Side-chain requirements of a minibinder against a replicative helicase

The site on this replicative helicase posed a problem of mixed chemistry. Aliphatic and aromatic side chains on its helices and strands lay among acidic and basic groups, so a binder had to cover nonpolar surface while leaving charges paired or solvated. The binder examined was a 68-residue minibinder with two helices at the interface. All structures and outcomes were computed rather than measured, each effect resting on a model's assessment of the predicted interface.

Target sequence: MTEEIRSIKDLRAAYYANTHAIDKRCQKHPTVLMIRTKNPCTQNTFEFCPECGQELINRDIAKAGAEAEAQIRNFKSYAVFERESIVSPKIANATIGNYEIHTEQDAEAVNFVKRFATDYFKGRYEGNVVLQGPPGVGKSHLALGMAKSLNEGFQKCGDKKSVVYMPVSELFTRMKEAFNLKDARWEEKSTIKFLQDVDFLVLDDLGKESNVGNSIKEGSSWAQSALYRLLEGRTNTIITTNYAGEQLKKLYEPSLLDRILAGKNNVFKFKNDTQSRRRI

Starting binder sequence: MESNLTPEQRKQIDQEIDFLANQLIEYVLEERGLDIDDPSVDELILKLILEVKQEFSEFFAAFLKRAS

Each variant was made from, and compared with, the best design so far. All mutations were in the binder.

1. The predicted effect of p.Ile25Met with p.Ser57Asn on binding was neutral. Binder Asn57 kept the serine's hydrogen bond to target Asn58 and added contact with target Ile57, whereas Met25 gave up the isoleucine's packing against target Phe75. Gains and losses may have balanced, and the starting design was retained.

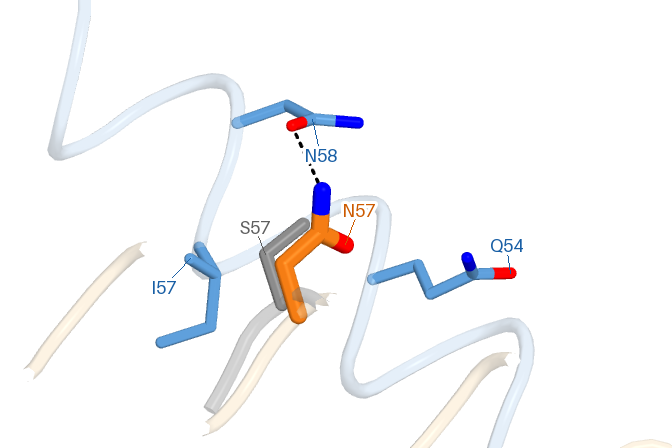
Binder p.Ser57Asn, with the old side chain in gray, the new in orange, and target Gln54, Ile57 and Asn58 in blue. Dashes in these pictures mark polar contacts in a single prediction; some don't hold up in repeat predictions, and the text doesn't count them.

2. When p.Leu20Tyr and p.Leu64Ala were put into the binder, predicted affinity rose sharply. In the first helix, Tyr20 still met target Ile5 and Leu11 but exchanged target Tyr15 for Ala14. In the second, Ala64 added target Val32 and Pro50 to the existing Glu51 contact. The ring may have filled space better while alanine allowed a closer approach, although neither was tested alone. Both were carried forward.

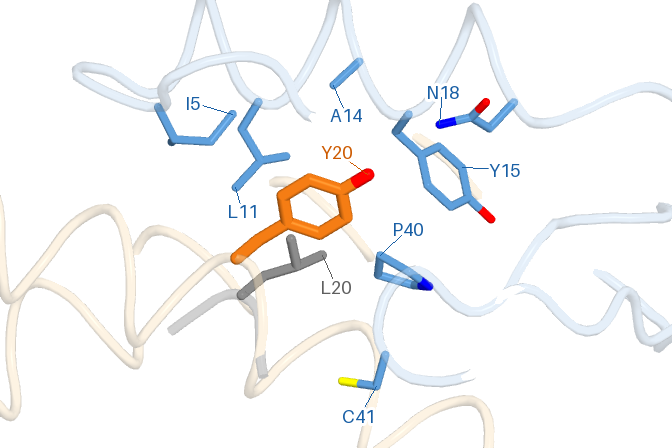
Binder p.Leu20Tyr among target Ile5, Leu11, Ala14 and Tyr15.

3. The variant combining p.Gln23Phe and p.Phe60Ile was predicted to be strongly affinity-lowering. Binder Phe23 reached beyond target Ile5 to Ser7, Ile8 and Leu11, but Ile60 lost the former ring's contacts with target Tyr15, Pro50 and Ile57, and the binder shifted on the target. Added bulk at one position or altered shape at the other could have been responsible.

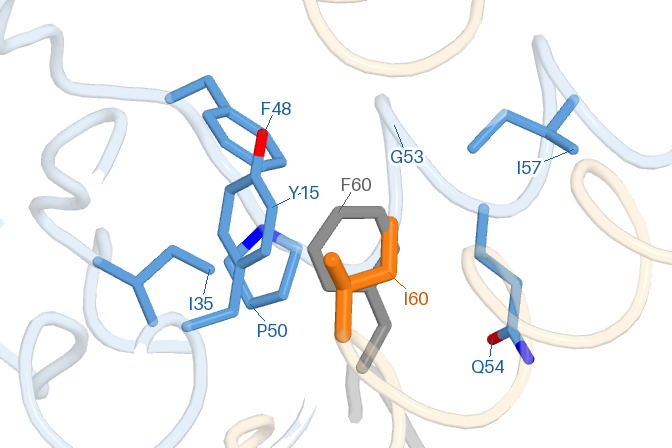
Binder p.Phe60Ile beside target Tyr15, Phe48, Pro50 and Ile57.

4. With p.Tyr20Phe and p.Asn22Lys in place, the binder was modelled to bind more loosely. Its Phe20 preserved the tyrosine's contacts and added target Tyr15, while position 22 moved from target Phe75 to Tyr78 and Gln155. The missing hydroxyl may have mattered, but no lost hydrogen bond at position 20 supported that reading.

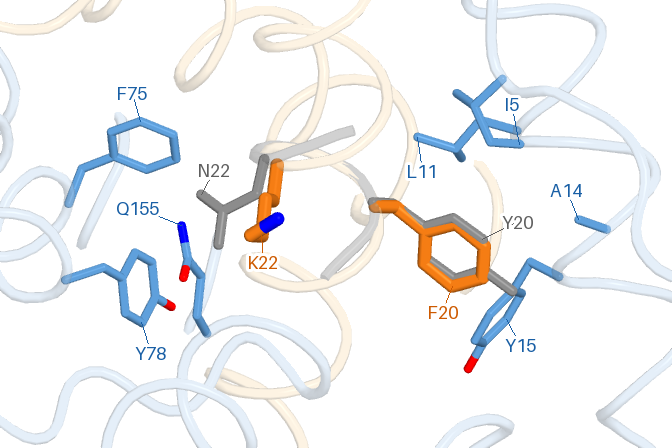
Binder p.Tyr20Phe and p.Asn22Lys with target Leu11, Tyr15, Phe75 and Tyr78.

5. The computed effect of p.Glu26Arg with p.Phe59Met was favorable. Binder Glu26 had lacked a stable partner, whereas arginine lay against target Gln155 and hydrogen-bonded to it. Binder Met59 touched target Leu11, Arg12, Tyr15 and Tyr16, as phenylalanine had. The new bond or a more adaptable fit of the flexible methionine could explain the gain, and both mutations were kept.

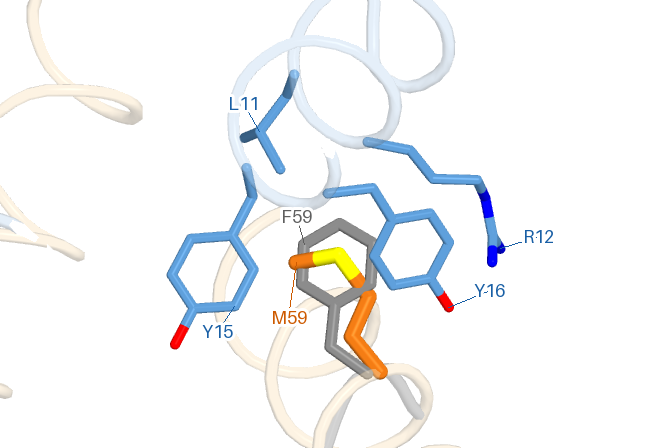
Binder p.Phe59Met against target Leu11, Arg12, Tyr15 and Tyr16.

6. When p.Phe19Val and p.Phe60Leu were introduced, predicted affinity held. Binder Val19 stayed on target Pro40 and Cys41, trading Lys156 for Cys157. Binder Leu60 lost target Ile35 and Ile57 but still covered Tyr15, Phe48 and Pro50, suggesting that neither ring was indispensable. The best design so far was unchanged.

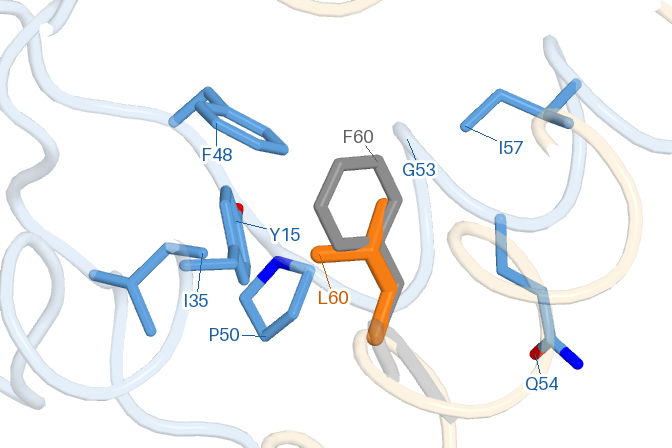
Binder p.Phe60Leu beside target Tyr15, Ile35, Phe48 and Pro50.

7. The variant carrying p.Glu16Asn, p.Asn22Lys and p.Phe60His was predicted to be affinity-preserving and was not kept. Binder position 16 switched its hydrogen bond from target Thr37 to the Lys38 backbone, and position 22 from the backbone of target Gln155 to that of Gly158. Binder His60 retained much of the phenylalanine's packing and hydrogen-bonded to target Tyr15. Tolerance of lysine here pointed tentatively to p.Tyr20Phe as the liability in variant 4.

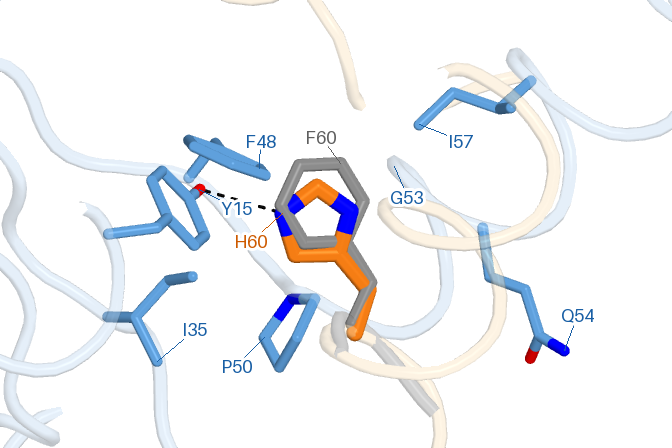
Binder p.Phe60His near target Tyr15, Phe48, Pro50 and Gln54.

8. Once p.Asn4Glu, p.Asn22Tyr and p.Gln54Gly were made, the binder was expected to bind as before. Its Tyr22 kept target Phe75 and Gln155 as partners and spread onto Tyr78 and Lys156. Binder loop position 4 loosened its contact with target Lys28, and position 54 only grazed target Ile61 in either form. The wider packing brought no net benefit, and nothing was carried forward.

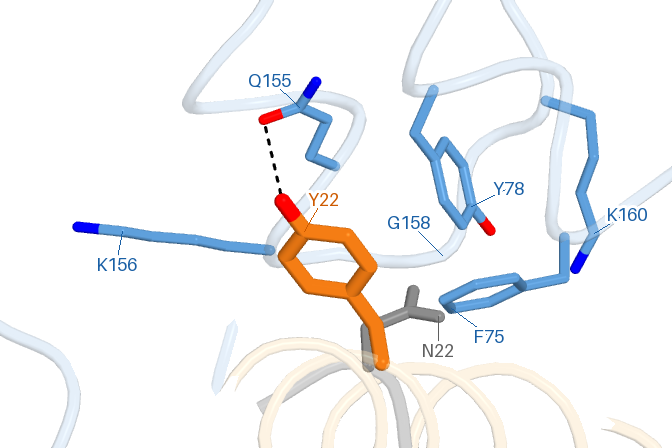
Binder p.Asn22Tyr among target Phe75, Tyr78, Gln155 and Lys156.

9. The modelled effect of p.Asn22Trp with p.Asp42Trp was neutral. Binder Trp22 remained on target Phe75 without the hydrogen bond to Gln155. In the second helix, Trp42 kept target Ile72 and replaced a salt bridge to target Lys76 with packing against Glu69. Extra nonpolar surface perhaps offset the lost polar bonds. Neither mutation was retained.

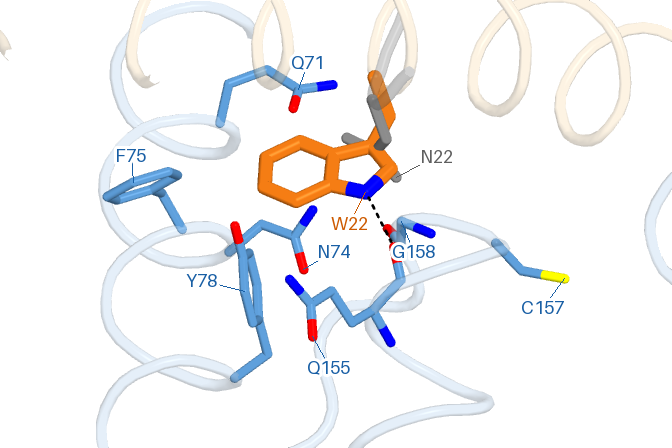
Binder p.Asn22Trp near target Phe75, Tyr78 and Gln155.

10. When p.Glu16Trp, p.Phe19Trp and p.Met59Ile were put into the binder, predicted affinity fell. Both tryptophans widened their contacts around target Pro40, but position 16 lost its hydrogen bond to target Thr37. Binder Ile59 no longer reached target Leu11 or Tyr16. Crowding by the indoles or poorer reach of the branched isoleucine were plausible causes that this variant could not separate.

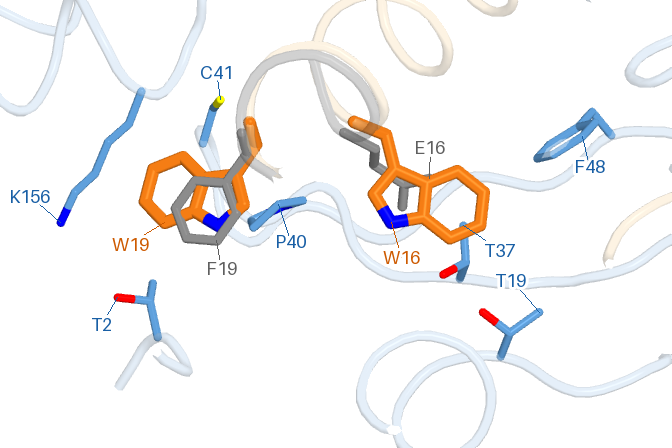
Binder p.Glu16Trp and p.Phe19Trp with target Thr37, Pro40, Cys41 and Phe48.

11. The variant pairing p.Met1Gln with p.Gln23Met was computed to be affinity-preserving and was set aside. The binder's first residue only brushed the target before and after, and Met23 rested on target Ile5 as glutamine had. That contact apparently accepted either a polar or a nonpolar chain of similar length.

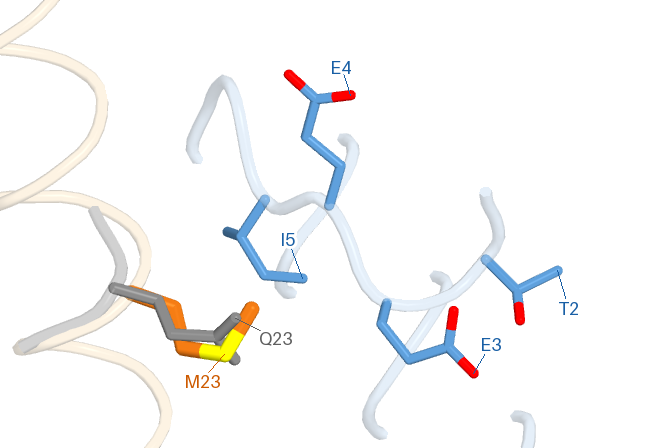
Binder p.Gln23Met beside target Thr2, Glu3, Glu4 and Ile5.

12. With p.Met1Gln, p.Asp14Arg and p.Arg26Glu in place, the binder was predicted to bind more tightly. In its first helix, Asp14 had sat near the like charge of target Asp60, whereas arginine formed a salt bridge there and lay against target Leu56. Binder Gln1 had no lasting contact, and restoring Glu26 removed that position's hydrogen bond to target Gln155. Turning repulsion into attraction was thus the likeliest cause, though not isolated. All three were carried forward.

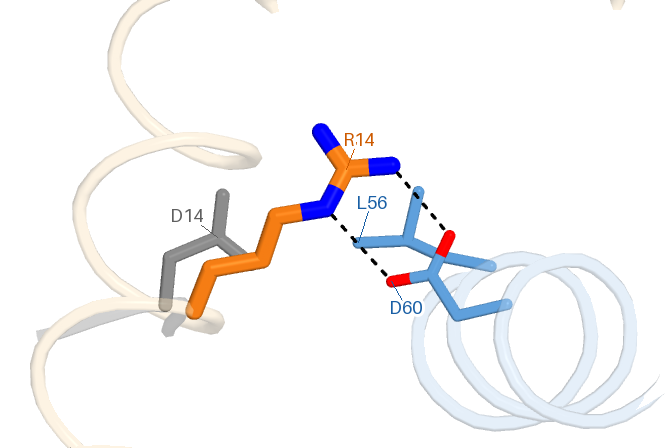
Binder p.Asp14Arg with target Leu56 and Asp60.

13. The predicted effect of p.Phe56Pro with p.Met59Tyr was severely detrimental. Binder position 56 exchanged target Leu11 for Ile57, and position 59 lost target Arg12 while keeping Tyr15 and Tyr16. Proline lacks the amide hydrogen used in helical bonding and may have distorted the second helix, although the tyrosine could also have contributed.

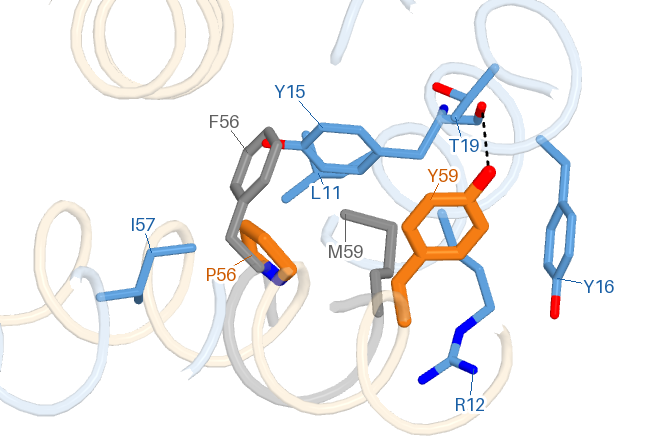
Binder p.Phe56Pro and p.Met59Tyr with target Leu11, Arg12, Tyr15 and Tyr16.

14. When p.Leu5Asp, p.Phe60Ile and p.Ser68Gln were introduced, modelled affinity fell. Binder loop residue Leu5 had covered target Phe48, Cys52 and Leu56, whereas aspartate scarcely reached Cys52. Binder Ile60 lost target Gly53 and Ile57, and position 68 remained peripheral. A carboxylate probably suited the nonpolar patch poorly. Isoleucine at position 60 had now accompanied two declines, so its branching near the backbone was also suspect.

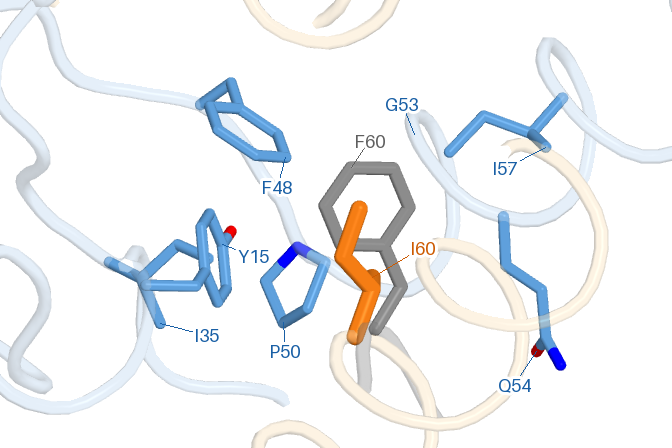
Binder p.Phe60Ile among target Tyr15, Phe48, Gly53 and Ile57.

15. The variant with p.Gln1Ile and p.Glu16Gln was predicted to be affinity-preserving and was not adopted. Binder position 1 still had no regular partner. Binder Gln16 kept the glutamate's hydrogen bond to target Thr37 and added one to the Lys38 backbone, suggesting that negative charge was unnecessary there.

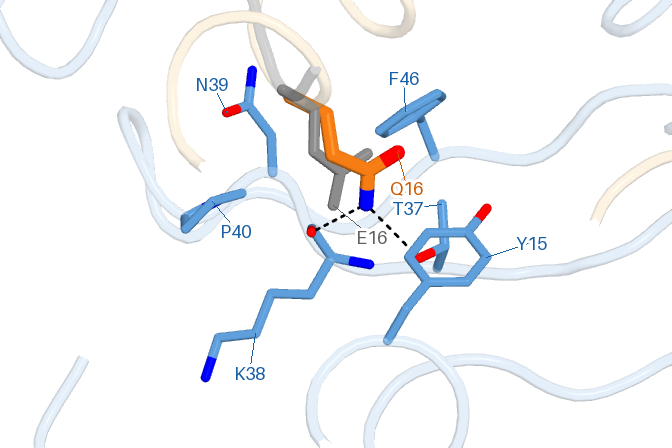
Binder p.Glu16Gln near target Tyr15, Thr37, Lys38 and Pro40.

The best design overall was variant 12, which was predicted to bind far better than the start and had a confidently modelled interface. It differed from the start by p.Met1Gln, p.Asp14Arg, p.Leu20Tyr, p.Phe59Met and p.Leu64Ala.

Final binder sequence: QESNLTPEQRKQIRQEIDFYANQLIEYVLEERGLDIDDPSVDELILKLILEVKQEFSEMFAAFAKRAS

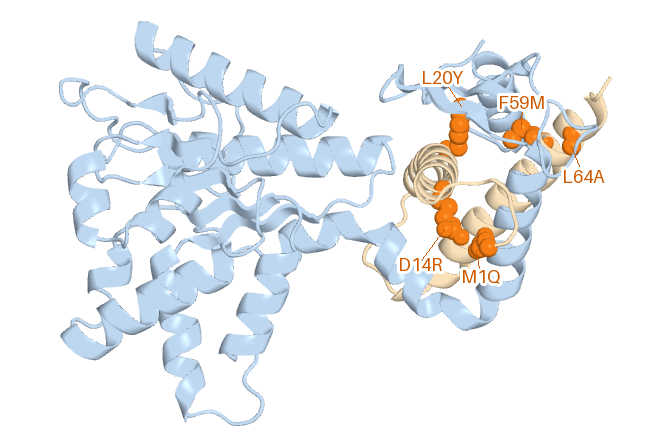
The final complex, with the target in pale blue, the binder in pale orange and side chains differing from the start as orange spheres.

Taken together, the predictions favored nonpolar coverage bordered by complementary charge. On the binder's first helix, they favored tyrosine at position 20 against target Ile5, Leu11 and Ala14, and arginine at 14 opposite target Asp60. On the second, they favored phenylalanine at 56 and methionine at 59 around target Tyr15, with a small residue at 64. Binder position 60 accepted phenylalanine, leucine or histidine over target Phe48 and Pro50, position 16 accepted several hydrogen-bonding side chains, and positions 1 and 22 appeared permissive.

Because mutations were always combined, these individual preferences remained inferences. With that reservation, the predictions argued against an acid at binder position 14 or in place of the nonpolar Leu5, proline within the second helix, isoleucine at 59 or 60, and added aromatic bulk at 23 or at 16 and 19 together.